Q: What surface of the target does this nanobody cover?

A: The target is YukD from Acetatifactor, and the modelled site runs from a short strand through a loop into a helix, mixing nonpolar and charged side chains. All structures and binding effects here are predicted by computation, not measured in a laboratory.

Q: The target sequence is: MAANKAIITLNLVSMGISHDLEVPLDISANELCAALFQRYMPDRDSDVQQYYLKSERPIALLRGERTLREYGLRDGSVINITR

The starting nanobody is: QVQLVESGGGLVQAGGSLRLSCAVSGRTSDTKAVGWFRQAPGKEREFVAGIKSFLDVTYVADSAKGRFTISRDNAKNSVYLQMDSLKPEDTALYYCAAALRYFRGGNFDPSVFDYWGQGTQVTVSS

Backbone model:
């Protein structure tokens, strides 16, 4: 039986905020980015700076249409919103 | 095992507003997305707006961007479509639908939705 969700640690690096989040593994990295930016950073675009998602366990730059499962994310993975 | 009941339709003048409600009952914890679709006479059913259960991420069709807003009230198991700046071309039968499985992307294909409401008529006069 394949897990369809994982509990990860989400770090909003610029704000110094960290908490656990349950994520569905079958969404794409692009969908994850859109969701997180919509929920946590709705007015970030006044700067020229661009945020991105970097995971740990495994280390990866999360982007594109690959799913979180395809990236190998799992319980205990870390996702950093950083610039 | 999921029932959806739309309400809030009616007759409104162009430029006006309506708020549609979709009451979701039954096995609501399994719902991964709720979408609003519409069908005008002689046309295919088309996506209007949707909300996914993950972080309540919303999607709005290009024809409705800036005018329609989708939201969810978990306490009432309801999803709402706020329609502002209505145009005669928005006239259609509006359906809400629920998907029980995750799906990729923001283009909500009707084929991935498992349960459908009966629809509520919206008529926009000029």

Numbering runs sequentially along each chain, not by an antibody scheme. With this design as the baseline, what does L55→D in the binder's CDR2 do?

A: The candidate is predicted to bind worse. It trades a nonpolar side chain for a negative charge, but neither design has a reliable pose on the target, so no contact explains the loss.

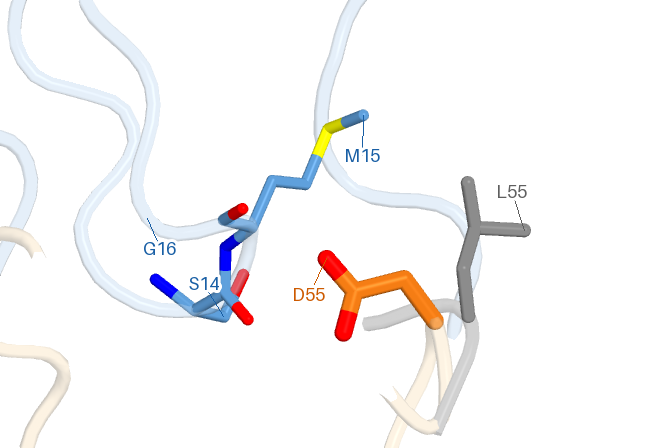
L55→D near target S14, M15 and G16, with the old side chain gray, the new one orange and target residues blue. Throughout, dashed lines are the polar contacts of just the one model drawn; the text counts only contacts that most of the models share.

Q: What about L55→K + D56→S, making that loop more positive?

A: This pair is also predicted to bind worse, with the placement still uncertain. Position 55 may dislike either charge, although the substitution at 56 could be responsible.

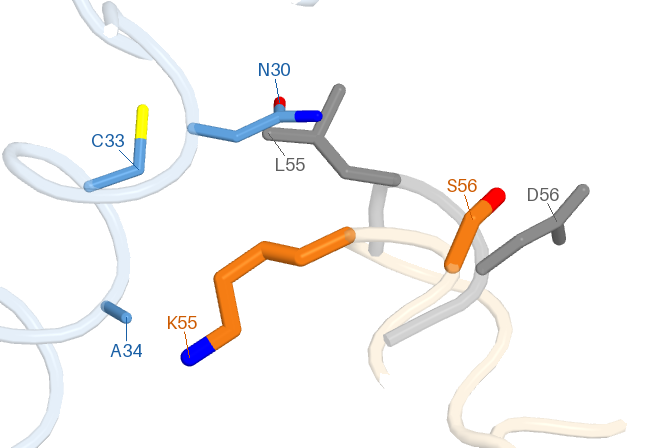
L55→K + D56→S with target N30, C33 and A34.

Q: And L100→V + V112→R in CDR3?

A: Predicted binding is about the same, so the baseline stays. Without a dependable pose, there is no telling whether the smaller valine or the charged arginine meets the target.

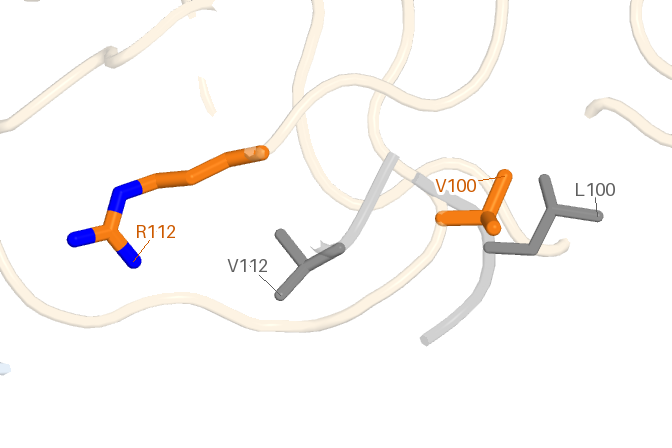
L100→V + V112→R, with no target residue close enough to draw.

Q: How does L55→V + V57→Y in CDR2 fare?

A: It is predicted to bind worse. One side chain shortens while the other becomes a bulky aromatic, but the complex is too uncertain to show which matters.

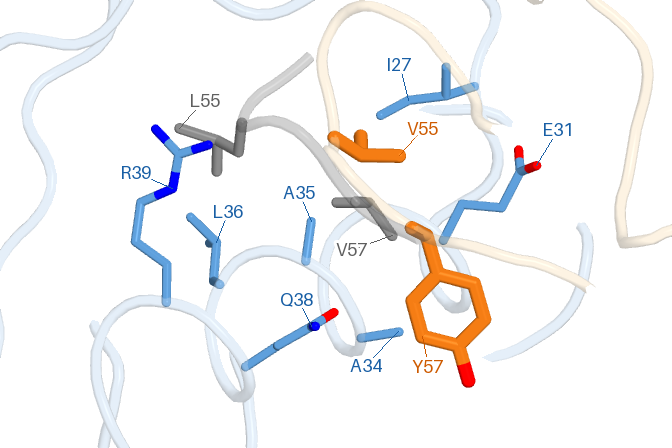
L55→V + V57→Y with target residues including A35, L36 and Q38.

Q: What happens with F54→D + Y102→L, in CDR2 and CDR3 respectively?

A: The candidate is predicted to bind worse. Each loop gives up an aromatic ring, and with it surface that could be buried, though no trustworthy contacts support that explanation.

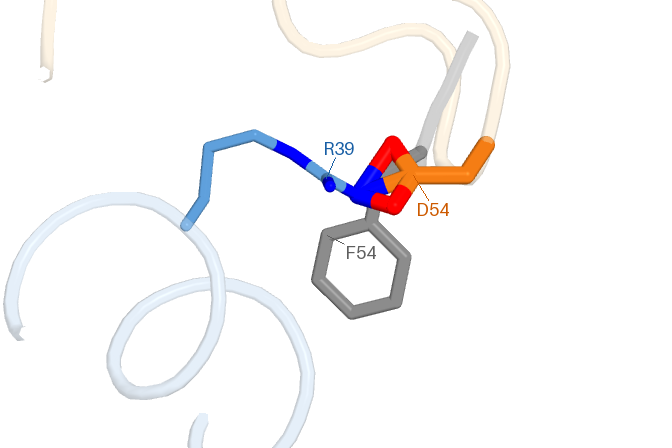
F54→D with target R39.

Q: And K52→I + R104→D, again spanning CDR2 and CDR3?

A: This candidate is predicted to bind better and becomes the baseline. A credible pose now emerges: binder I52 grazes target E31, while binder D104 hydrogen-bonds to S28 in the target's loop, despite lying near the like charge of target E65. Removing positive charge beside acidic residues is not an obvious gain. Perhaps aspartate fits where the long arginine cannot, but the substitutions arrive together, so neither earns the credit alone.

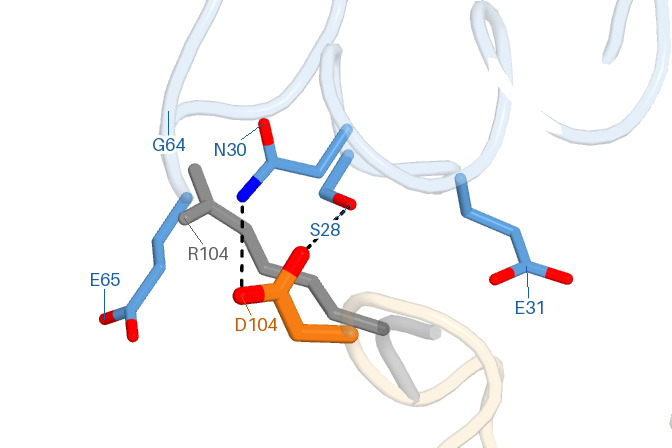
R104→D with target S28, N30, E31, G64 and E65.

Q: From that baseline, what does F54→K in CDR2 do?

A: It is predicted to bind far worse. In the baseline, the binder's F54 ring rests against target V23, P24, I27, L32 and A35, a nonpolar patch where strand, loop and helix meet. With lysine, the pose is no longer reliable. A flexible, charged chain is probably a poor replacement for a broad ring there.

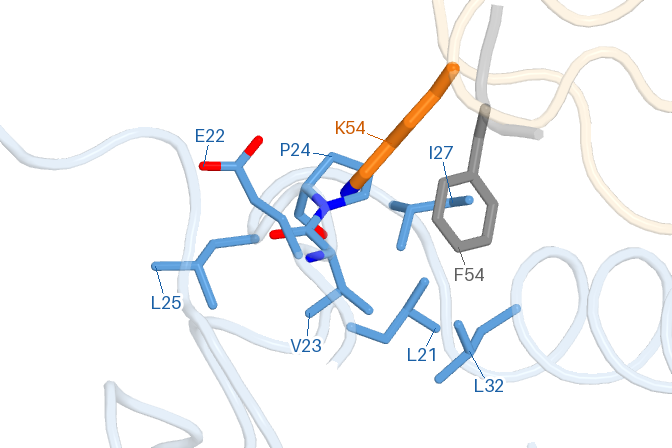
F54→K with target residues including V23, P24, I27 and L32.

Q: What about F103→L + D104→S in CDR3?

A: Predicted binding is essentially unchanged, and the pair is not kept. Binder F103 only brushes target E31, and leucine similarly skims E31 and S28. At binder position 104, serine exchanges the hydrogen bond to target S28 for one to E65 and removes the charge repulsion, while binder F54 gains contact with target L36. These changes may balance out, and they suggest that aspartate itself is not essential.

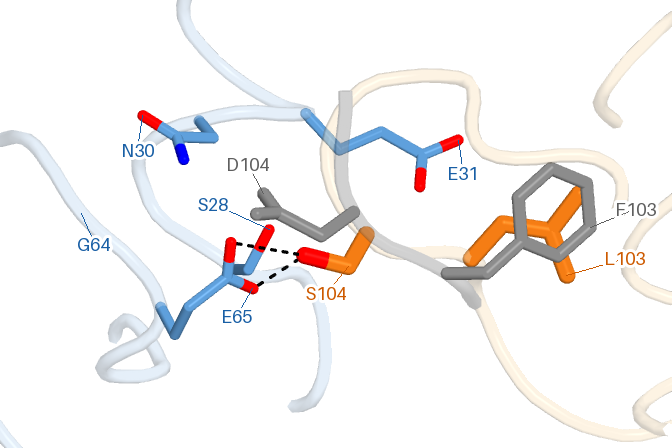
F103→L + D104→S with target S28, N30, E31, G64 and E65.

Q: How does Y59→E in CDR2 turn out?

A: The candidate is predicted to bind far worse. Binder Y59 hydrogen-bonds to E31 on the target's helix, whereas the glutamate version has no settled placement. Glutamate normally cannot donate that bond and would bring a negative charge toward another, which plausibly explains the loss.

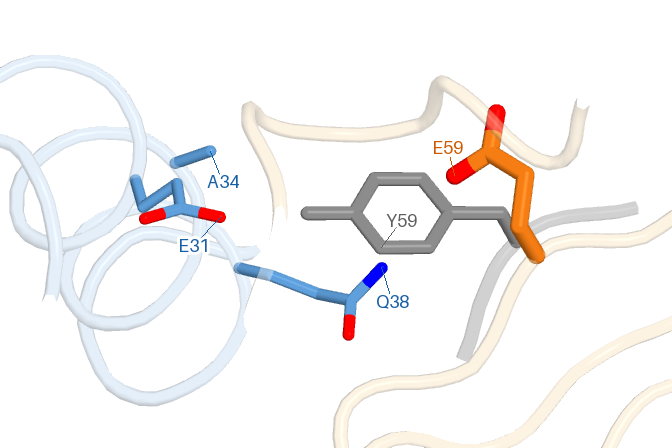
Y59→E with target E31, A34 and Q38.

Q: And Y102→A + G106→D, both in CDR3?

A: Together they are predicted to make binding far worse. Binder Y102 lies against target P24, D26 and I27, and the backbone of binder G106 hydrogen-bonds to target E31. The candidate cannot be placed with confidence. Alanine removes the ring, while aspartate restricts the backbone and adds an acid near E31; either could do the damage.

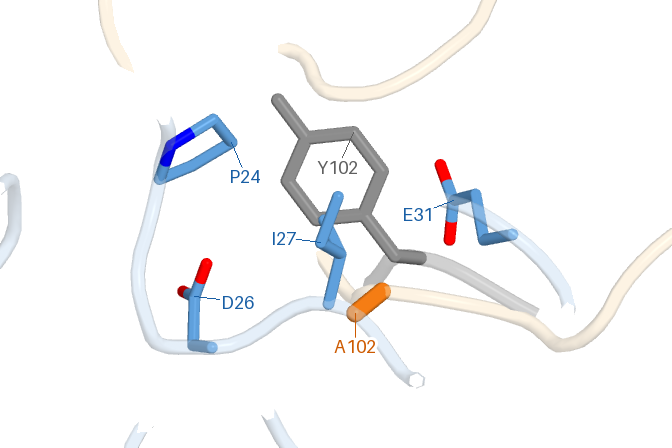
Y102→A with target P24, D26, I27 and E31.

Q: What does Y102→F do alone?

A: It is predicted to bind worse. Phenylalanine keeps the ring that meets target P24, D26 and I27, yet the pose becomes uncertain. The hydroxyl therefore seems to matter, although the baseline shows no hydrogen bond for it, so the contacts leave the reason open.

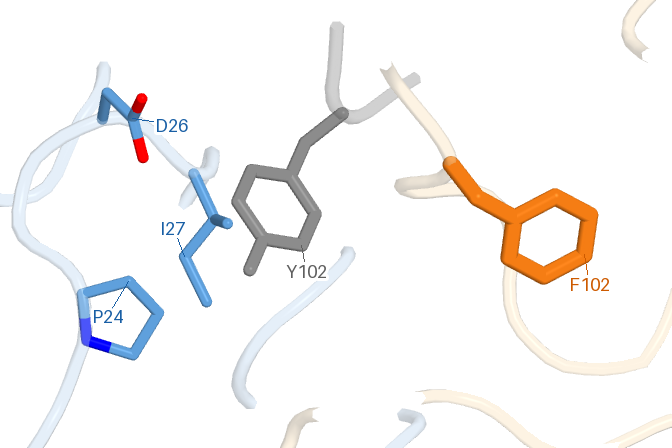
Y102→F with target P24, D26 and I27.

Q: What about F54→T in CDR2?

A: This substitution is predicted to make binding far worse. The ring's contacts with the target's nonpolar patch give way to an unresolved pose. Threonine is uncharged, so lost aromatic bulk is a likelier common explanation for this and the lysine result than charge alone.

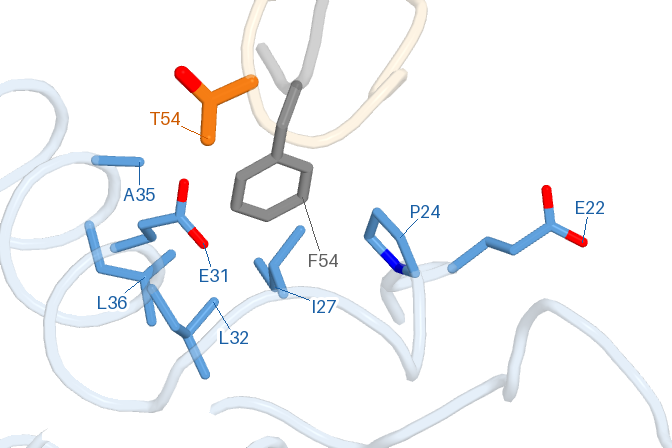
F54→T with target residues including P24, I27, L32 and A35.

Q: And V57→A, further along CDR2?

A: The candidate is predicted to bind better and is carried forward as the baseline. Valine touches A35 and Q38 on the target's helix, while alanine keeps only A35. However, binder F54 and L55 both gain contact with target L36. The smaller side chain may let the loop settle against the helix, improving its neighbours' fit.

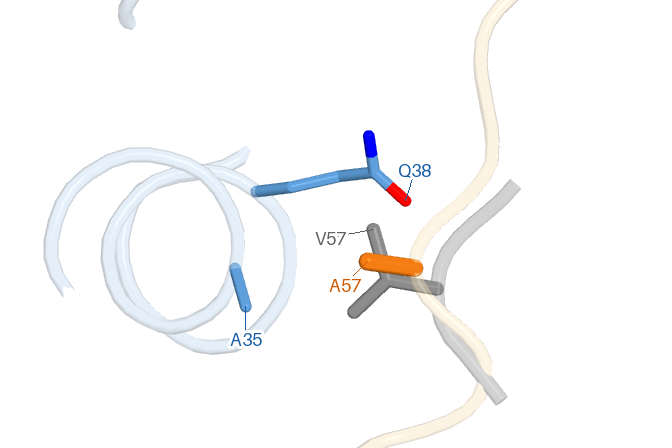
V57→A with target A35 and Q38.

Q: How does F54→V + T58→V fare in the same loop?

A: It is predicted to bind far worse. In this baseline, binder F54 reaches target L21 and L36 as well as its earlier partners, and binder T58 hydrogen-bonds to target Q38 through both backbone and side chain. No convincing pose remains. Valine offers less surface at 54 and no hydroxyl at 58, and those effects cannot be separated here.

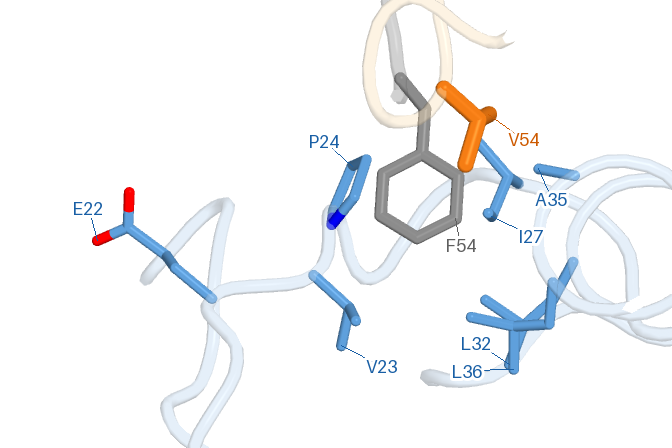
F54→V with target residues including V23, P24, I27 and L32.

Q: What about F54→L + G106→R, across CDR2 and CDR3?

A: This pair, too, is predicted to bind far worse. The baseline has binder F54 on the nonpolar patch and the G106 backbone bonded to target E31, but the candidate's contacts are uncertain. Leucine is hydrophobic yet lacks a flat ring. Arginine might complement E31 in charge, but could crowd a turn that needs glycine. Either may be at fault.

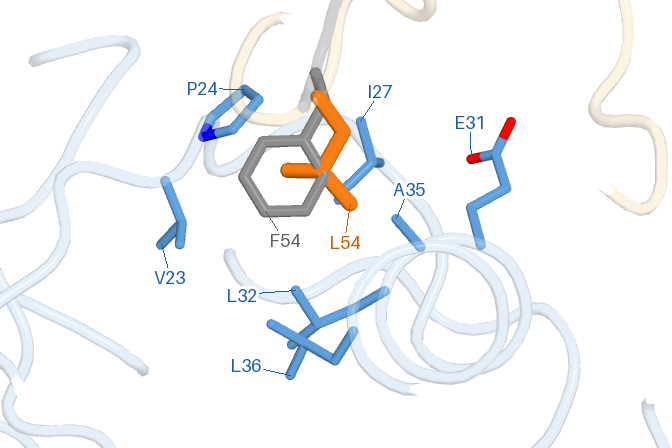
F54→L with target residues including V23, P24, I27 and L32.

Q: And I52→K + V112→A, in CDR2 and CDR3?

A: The candidate is predicted to bind far better and becomes the baseline. Where isoleucine simply leans on target E31, the restored lysine forms a salt bridge with it. Binder position 112 makes no lasting target contact before or after. The salt bridge is a plausible source of the gain, but an indirect effect of A112 cannot be excluded.

There are apparent costs as well. Binder D104 now touches the like-charged target E31 and loses a hydrogen bond to target N30, while binder F54 and L55 lose contact with target L36 and R39, respectively.

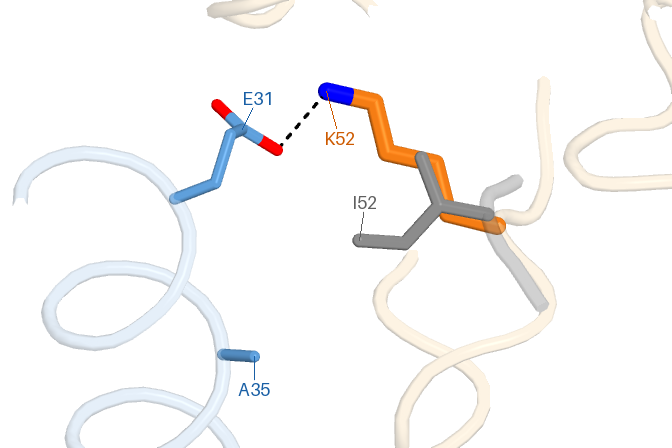
I52→K with target E31 and A35.

Q: Which design comes out best overall?

A: That latest baseline, which has a confidently modelled interface and is predicted to bind far better than the start. Its net substitutions are V57→A + R104→D + V112→A, since position 52 returns to lysine.

Its sequence is: QVQLVESGGGLVQAGGSLRLSCAVSGRTSDTKAVGWFRQAPGKEREFVAGIKSFLDATYVADSAKGRFTISRDNAKNSVYLQMDSLKPEDTALYYCAAALRYFDGGNFDPSAFDYWGQGTQVTVSS

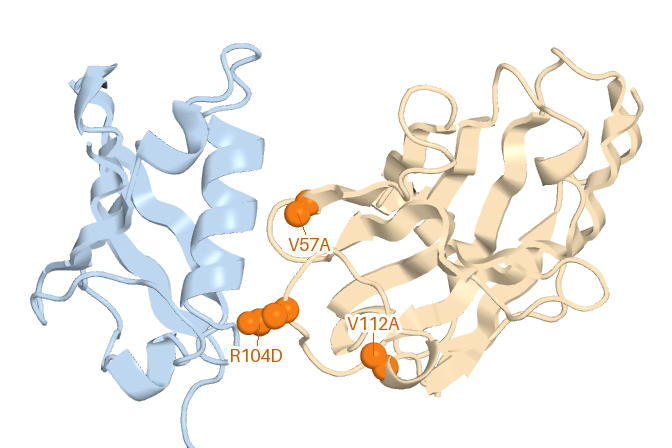
The whole final complex, with the target pale blue, the binder pale orange and side chains that differ from the start as orange spheres.

Q: What does this target want from a binder?

A: The predictions favor a nonpolar centre with polar contacts around it. At the centre, binder F54 covers target V23, P24, I27, L32 and A35. Beside it, they favor leucine at 55 against target A35 and L36, a small alanine at 57 against A35, and tyrosine over phenylalanine at 102 against target P24, D26 and I27.

Target E31 is the main polar partner. It forms a salt bridge with binder K52 and accepts a hydrogen bond from the CDR3 backbone, at G105 in the best design and G106 earlier. The backbone of binder T58 bonds to target Q38, and binder D104 to target S28. A short polar side chain appears to suit 104, as serine is tolerated alongside L103.

The predictions argue against replacing F54, since every candidate that does so fares worse, and against glutamate in place of Y59. Charged residues at 55 or 106 also look unfavorable, though the evidence at 106 comes only from paired substitutions.